# Design review: a minibinder against a Cuniculiplasma HxlR-type protein

The target was an HxlR-type helix-turn-helix domain protein from Cuniculiplasma, possibly a single domain of it, and the binder was an 84-residue, three-helix minibinder. All structures and binding effects described here were computed, and none was measured.

Target sequence: MHNGETICITKSEEVLKILGKKYTLLIIGILGNNTEMSFNDIKKSVGCPRSNLLSMRLKEMEYTGIIKRKVMNSRPVSVKYSLTSSGNELRENLIPLFKWIEYNCYANL

Starting design: SVLSEIMEEFRRQYASALREAVEEAKEEARENGESAEEIFFELLAEILTEFFKETVGLSEKLATEVAEGLVDAFRFYREERRRH

Co-folded model of the target and the binder:
């Protein structure tokens, strides 16, 4: 039983607004397992048809602290994205639900 | 965390509805030749939307957006496990 008096509904909605934006939760799932991915790898994995849309989403996720962007000063220059510790925490909060759905529901299809 | 608590509550409230959605998806797929998996994902999104609206108190728009995002993330989770 949750102590409902300690749960802040306004804070929950603010977090859910970020997570509800298109591709956010999917990118969180894709970047799991300590994965670093280029922009093009992410684009292919999420199936986003528009580069500028994905770029805007990644910038927003970086600004909110869910992902981090690393620019390599090597030749050729490369950019990699990965989850922050906060992003990993969000992902880990979803895994128990996904496992439950897979085992108890989806597997019976 | 707050997200974990919300999702645990979803599981508690909607376990039976999800099991019924599995049976409904299989029945509809058999009747109209569609993918049971795709029908289940549609029903899952509807059930999650209802939960976010009725239990969490989100607007229809936000509840729909979060529900669809969760379904997309679950599809990816499934594909990753198939590869392993």
């Amino acid at each position: 039983m949750h102590n409902g008096e300690t749960i802040c509904i306004t804070k929950s909605e603010e977090v859910l607004k970020i997570l509800g934006k298109k591709y956010t939760l999917l990118i969180i799932g894709i970047l799991g397992n300590n994965t670093e991915m280029s922009f093009n790898d992410i684009k292919k994995s999420v199936g986003c048809p528009r580069s500028n849309l994905l770029s805007m989403r990644l910038k927003e996720m970086e600004y909110t602290g869910i992902i981090k962007r690393k620019v390599m000063n090597s030749r050729p220059v490369s950019v990699k994205y990965s989850l922050t510790s906060s992003g990993n925490e969000l992902r880990e909060n979803l895994i128990p639900l996904f496992k439950w759905i897979e085992y108890n529901c989806y597997a019976n299809l | 965390s707050v997200l974990s608590e919300i999702m645990e509550e979803f599981r508690r409230q909607y376990a039976s509805a999800l099991r019924e959605a599995v049976e409904e998806a299989k029945e509809e797929a058999r009747e109209n030749g569609e993918s049971a998996e795709e029908i289940f994902f549609e029903l899952l999104a509807e059930i999650l939307t209802e939960f976010f609206k009725e239990t969490v108190g989100l607007s229809e728009k936000l509840a729909t957006e979060v529900a669809e995002g969760l379904v997309d993330a679950f599809r990816f989770y499934r594909e990753e496990r198939r590869r392993h």

Binder helix 1 ran along the target from Asn93 past Leu97 and Trp100 to Leu109. Helix 2 met target Ile101, Cys105 and Tyr106 at one end and Leu16 at the other. Helix 3 crossed from target Glu13 over Leu25 and Phe98 to Glu102. Each round mutated the template, meaning the best design so far, and only an improvement replaced it.

## Helix 3 and the target's N-terminal region

Round 1 put arginine in place of Leu62, which had touched target Glu13 and Lys17, and glutamine in place of Phe76, which had covered target Leu26, Gly29 and Ile30. Were the binder to take on both, the predicted result would be a large loss of binding. Arg62 formed a salt bridge with target Glu13 and Gln76 hydrogen-bonded to the backbone of target Lys21, apparently a poor exchange for nonpolar packing.

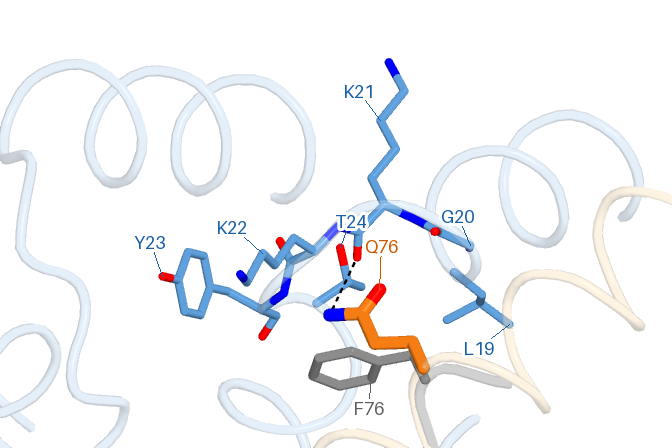
Glutamine (orange) in place of Phe76 (gray) near target Leu19 to Thr24 (blue), with the old binder laid onto the new pose. Dashes in these pictures mark polar contacts in a single prediction; some don't hold up in repeat predictions, and the text doesn't count them.

Round 2 revisited those contacts with alanine in place of Leu62 and glutamate in place of Phe76. So edited, the binder was expected to bind far less strongly. Ala62 kept only target Lys17, and Glu76 only target Leu26. Both rounds suggested that at least one of these positions needed a large hydrophobic side chain.

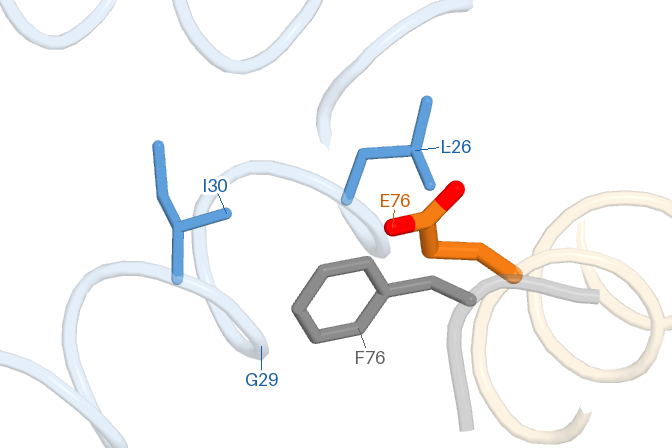
Glutamate in place of Phe76, with target Leu26, Gly29 and Ile30.

Round 3 put arginine in place of Ser1, which had hydrogen-bonded to target Asn93, and isoleucine in place of Gly69, which had grazed target Leu25. The predicted interface was far worse than the template's. The binder could not be placed reliably, so no contacts were available to explain the loss.

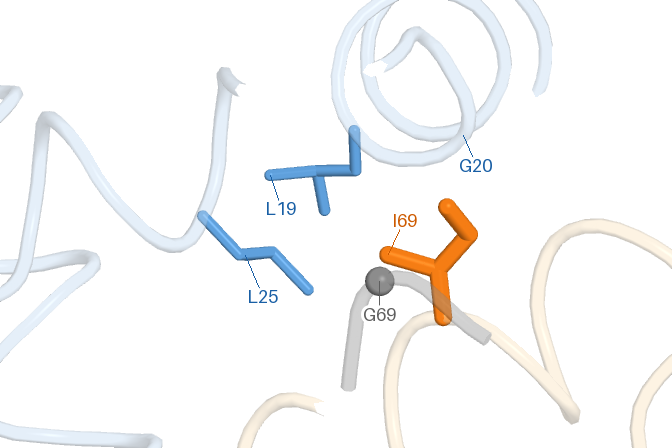
Isoleucine in place of Gly69, with target Leu19, Gly20 and Leu25.

Round 4 combined asparagine in place of Gly69 with alanine in place of both Glu5, which had no stable contact, and Val22, which had touched target Cys105, Asn108 and Leu109. Modelled with the target, this variant seemed about equal to the template and was not kept. Asn69 hydrogen-bonded to the backbone of target Leu19, Gly20 and Lys21, while Ala22 reached only target Cys105. A gain and a loss may have cancelled.

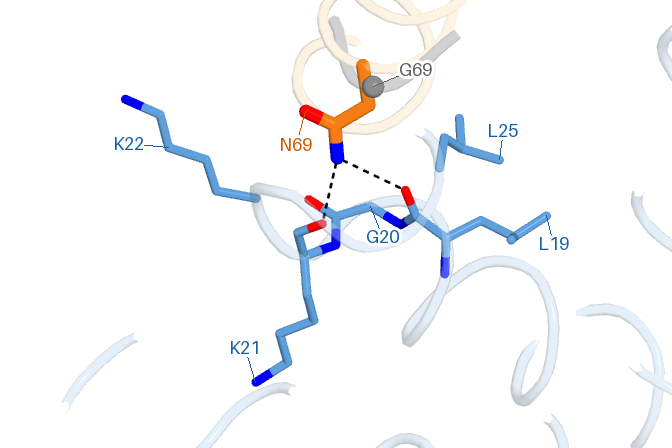
Asparagine in place of Gly69, with target Leu19 to Lys22 and Leu25.

Round 5 again put asparagine in place of Gly69, now with aspartate in place of Arg82, which had brushed target Tyr106. Were the binder to adopt this pair, the predicted result would be improved binding, and the variant became the template. Asn69 made the same backbone hydrogen bonds and lay against target Leu25, while Asp82 made no lasting contact. An amide suits exposed backbone, making Asn69 the plausible contributor, although neither mutation was tested alone.

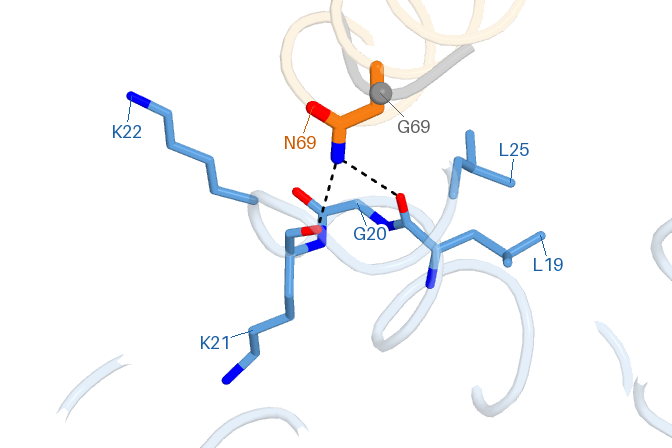
Asparagine in place of Gly69, beside target Leu19, Gly20, Lys21 and Leu25.

## Along the target's C-terminal helix

Round 6 put threonine in place of Ile6, which had just reached target Leu16, and leucine in place of Arg78, which had hydrogen-bonded to target Tyr106. With these mutations, the binder was predicted to bind about as strongly, and the template stayed. Thr6 had no stable contact, and Leu78 rested on target Glu102 and Tyr106, where packing may have made up for the hydrogen bond.

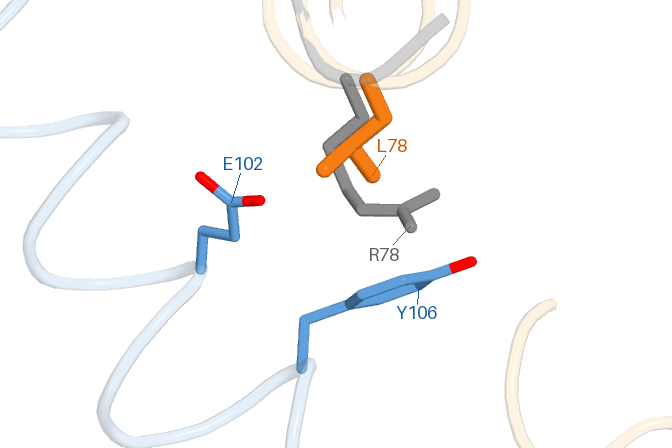
Leucine in place of Arg78, with target Glu102 and Tyr106.

Round 7 put glutamate in place of Leu18, which had lain against target Trp100 and Cys105, and valine in place of Arg81, a salt-bridge partner of target Glu102. The computed interface was much poorer than the template's. Glu18 touched only target Asn104, and Val81 had no partner. Placing a charge beside a hydrophobic patch was probably costly, though the lost salt bridge may have contributed.

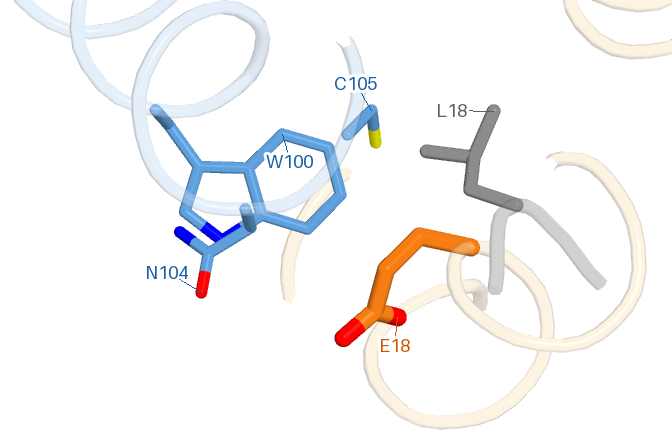
Glutamate in place of Leu18, with target Trp100, Asn104 and Cys105.

Round 8 put aspartate in place of Glu9, which had no persistent contact, and tyrosine in place of Phe10, which had touched target Leu97. The modelled variant seemed a far weaker binder. Tyr10 still met that leucine, but binder Leu3 lost target Asn93 and binder Met7 lost target Leu94. The added hydroxyl, or aspartate's low helix propensity, may have unsettled helix 1.

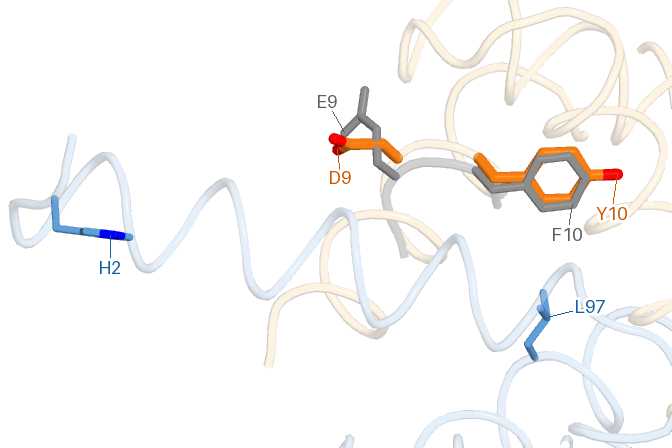
Tyrosine in place of Phe10 and aspartate in place of Glu9, with target His2 and Leu97.

Round 9 put serine in place of the non-contacting Glu5 and alanine in place of Phe74, which had sat among target Phe98, Ile101, Glu102 and Tyr106. Were the binder to carry both, a large loss of binding would be expected. Ala74 reached only target Phe98, so removing the ring probably left a cavity.

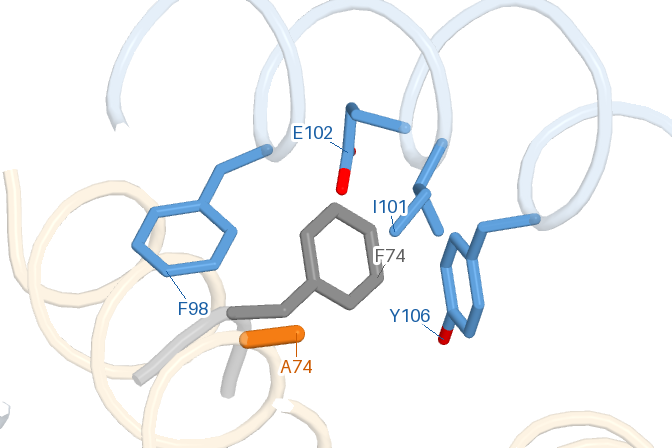
Alanine in place of Phe74, with target Phe98, Ile101, Glu102 and Tyr106.

Round 10 tried leucine in place of Phe74 in that pocket, alanine in place of Ser4 beside target Asn93, and serine in place of the backbone-binding Asn69. So changed, the binder was predicted to bind less strongly. Ala4 kept its contact, Leu74 reached only target Phe98 and Ile101, and Ser69 hydrogen-bonded only to target Leu19. Both Leu74 and Ser69 may have been too small for their sites.

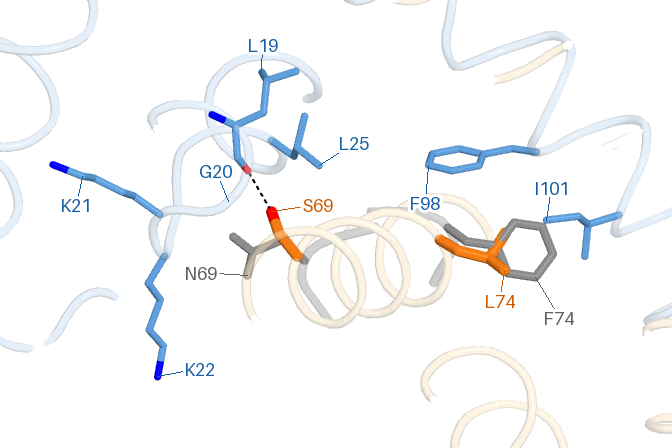
Serine in place of Asn69 and leucine in place of Phe74, with target Leu19 to Lys22, Phe98 and Ile101.

Round 11 paired leucine in place of Phe74 with proline in place of Ala25, which had grazed target Leu109. The predicted interface fell far below the template's. Leu74 again missed target Glu102 and Tyr106. Pro25 kept its marginal contact, but proline lacks the backbone hydrogen-bond donor a helix uses and may have added strain.

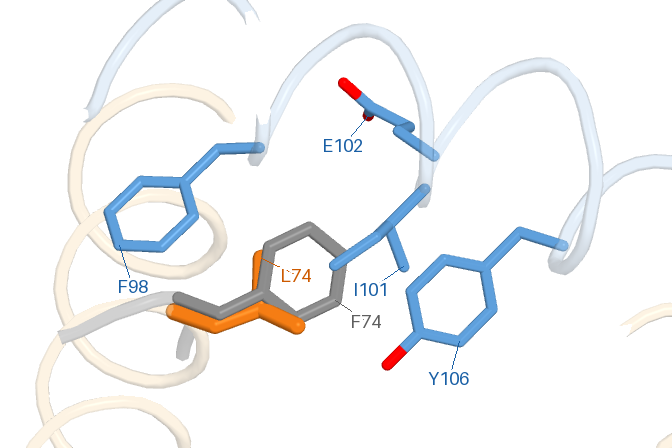
Leucine in place of Phe74, with target Phe98, Ile101, Glu102 and Tyr106.

## The N-terminal end of helix 1

Round 12 put tyrosine in place of Leu3, which had touched target Leu19, Asn93 and Leu94, tryptophan in place of Phe10 over target Leu97, and proline in place of Leu44, which had brushed target Ile101. In the model, this seemed a much weaker binder. Its placement was too uncertain to interpret, though added bulk and a proline within helix 2 were both plausible causes.

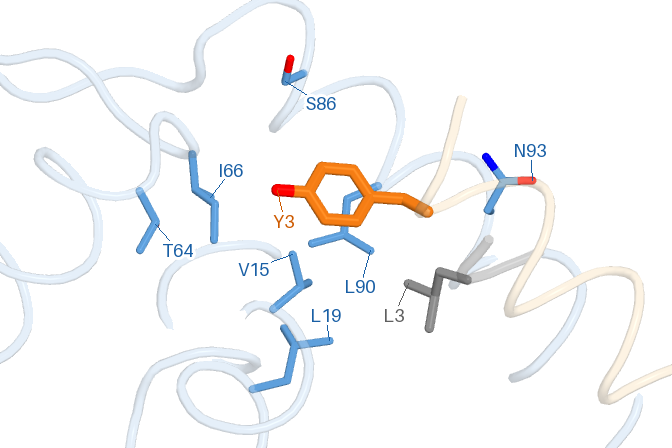
Tyrosine in place of Leu3, with target Val15, Leu19, Leu90 and Asn93.

Round 13 put isoleucine in place of Phe10, the neighbour of target Leu97, and leucine in place of Glu54, which had no regular contact. Were the binder to accept these, the predicted result would be a loss of binding. Ile10 kept its contact, but binder Leu3 lost target Asn93 and Leu94, and binder Met7 lost target Leu97. As in round 8, phenylalanine may have been better at seating its neighbours.

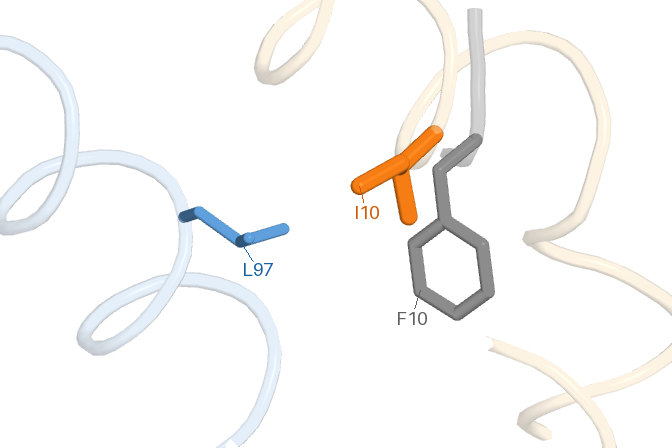
Isoleucine in place of Phe10, with target Leu97.

Round 14 repeated tyrosine in place of Leu3, adding leucine in place of Ile6 near target Leu16 and phenylalanine in place of Leu18 on target Trp100 and Cys105. Thus edited, the binder was expected to bind far less strongly. Phe18 kept both partners and Leu6 had none, while Tyr3 exchanged target Leu19 and Leu94 for Leu90. The ring may have been too large for Leu3's site, but its effect was not isolated.

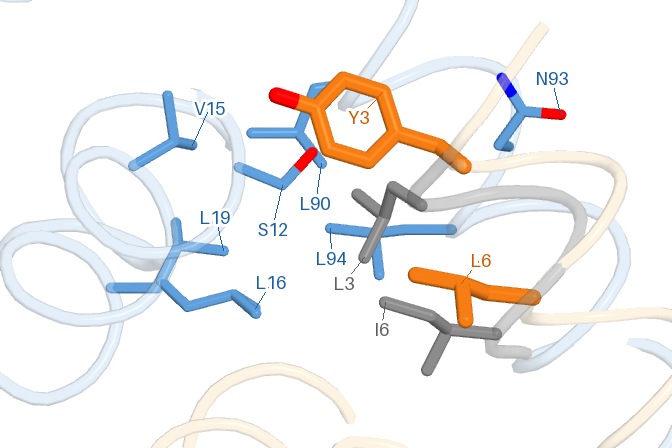
Tyrosine in place of Leu3 and leucine in place of Ile6, with target Leu16, Leu19, Leu90, Asn93 and Leu94.

## The hydrophobic centre and its rim

Round 15 put alanine in place of Ser4, which had touched target Asn93, and leucine in place of Ala73, which had touched target Leu25 and Phe98. The predicted interface was better than the template's, and both mutations were carried forward. Each kept its partners, and binder Arg19 gained target Trp100. Leucine probably filled the hydrophobic space more fully, though Ala4 may also have steadied helix 1.

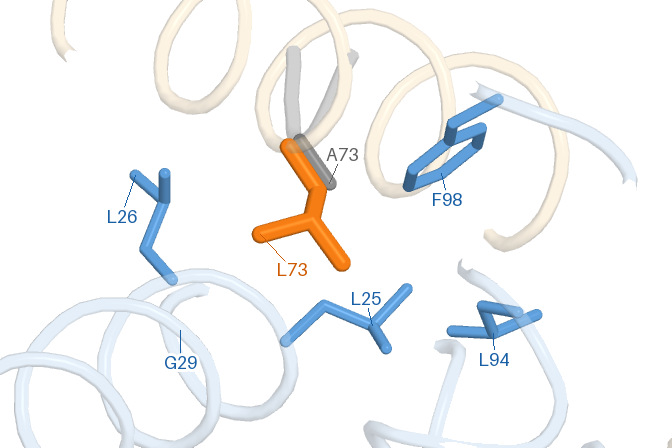
Leucine in place of Ala73, with target Leu25, Leu26, Gly29, Leu94 and Phe98.

Round 16 put glutamate in place of Arg19 on target Trp100, serine in place of Ala25 near target Leu109, and tyrosine in place of Leu58, a loop residue on target Glu13 and Leu16. The modelled variant appeared a far weaker binder. Ser25 changed little, and Tyr58 added a hydrogen bond to the backbone of target Ser12, but Glu19 lost its contact and binder Val66 lost target Leu16. The lost packing may have outweighed the new bond.

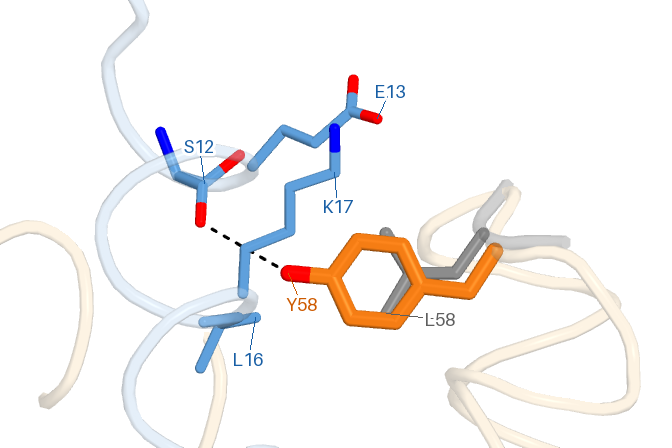
Tyrosine in place of Leu58, with target Ser12, Glu13, Leu16 and Lys17.

Round 17 put arginine in place of Glu8, which had no stable contact, and isoleucine in place of Leu18, which had rested on target Trp100. Were the binder to take these on, predicted binding would fall sharply. Ile18 touched target Trp100 and Cys105, while binder Arg19 left that tryptophan. These small shifts did not explain so large a loss.

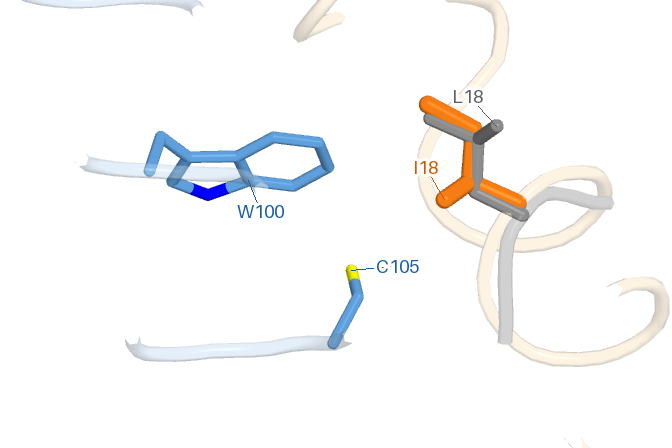
Isoleucine in place of Leu18, with target Trp100 and Cys105.

Round 18 put lysine in place of Glu37, which had hydrogen-bonded to target Tyr106 from helix 2, valine in place of Leu58 on target Glu13 and Leu16, and aspartate in place of Glu65 on target Gly20. With all three, the binder was predicted to bind more strongly, and it became the template. Lys37 lay along target Tyr106 and Leu109, Val58 kept only target Glu13, and Asp65 held its contact. Binder Val2, Leu3 and Ile6 gained target Lys11, Val15 and Ser12, respectively. Lysine's long chain or a closer seating of helix 1 could have been responsible.

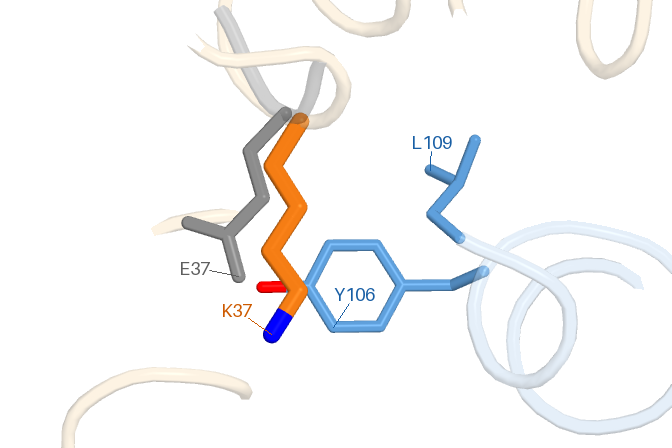
Lysine in place of Glu37, with target Tyr106 and Leu109.

Round 19 put glutamine in place of Asp65 on target Gly20 and serine in place of Tyr77 on target Phe98. The computed interface was roughly equal to the template's, and neither was kept. Gln65 retained its contact while Ser77 made none, suggesting that the tyrosine contributed little in this template.

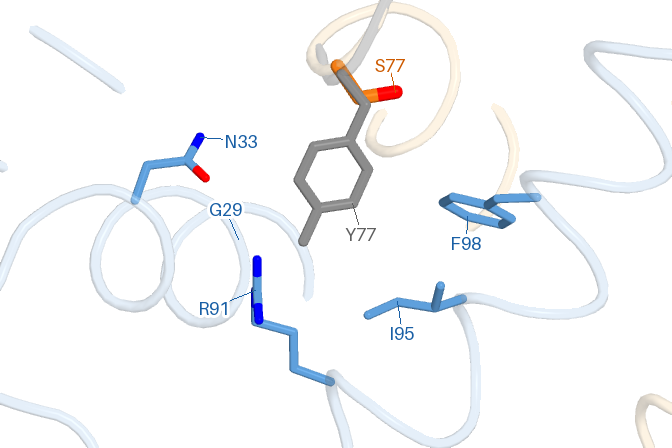
Serine in place of Tyr77, with target Gly29, Asn33, Arg91, Ile95 and Phe98.

## The whole interface

The best design came from round 18 and was predicted to bind far better than the start, with a confidently modelled interface. It carried alanine in place of Ser4, lysine in place of Glu37, valine in place of Leu58, aspartate in place of Glu65, asparagine in place of Gly69, leucine in place of Ala73 and aspartate in place of Arg82.

Final design: SVLAEIMEEFRRQYASALREAVEEAKEEARENGESAKEIFFELLAEILTEFFKETVGVSEKLATDVAENLVDLFRFYREERDRH

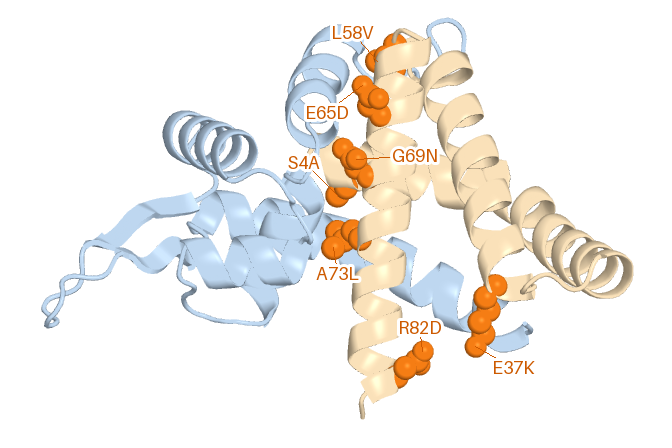
The final complex, with the target pale blue, the binder pale orange and side chains that differ from the start as orange spheres.

Because every round combined mutations, preferences at single positions remained inferences. On helix 3, the predictions favored large hydrophobic side chains: Leu73 over target Leu25 and Phe98, Phe74 in the pocket between target Phe98 and Tyr106, and Phe76 on target Leu26 and Ile30, with Leu62 beside target Lys17. They also favored an amide at binder position 69, facing the backbone of target Leu19 to Lys21. On helix 1, they favored keeping Leu3 against target Leu19 and Leu94, Phe10 on target Leu97, and Leu18 and Arg19 on target Trp100.

Binder positions 65, 77 and 78 appeared more tolerant. The predictions disfavored designs that put proline within a helix, shrank Phe74, reshaped Leu3, Phe10 or Leu18, or traded the hydrophobic contacts at binder positions 18, 62 and 76 for polar ones, even when a new hydrogen bond or salt bridge appeared.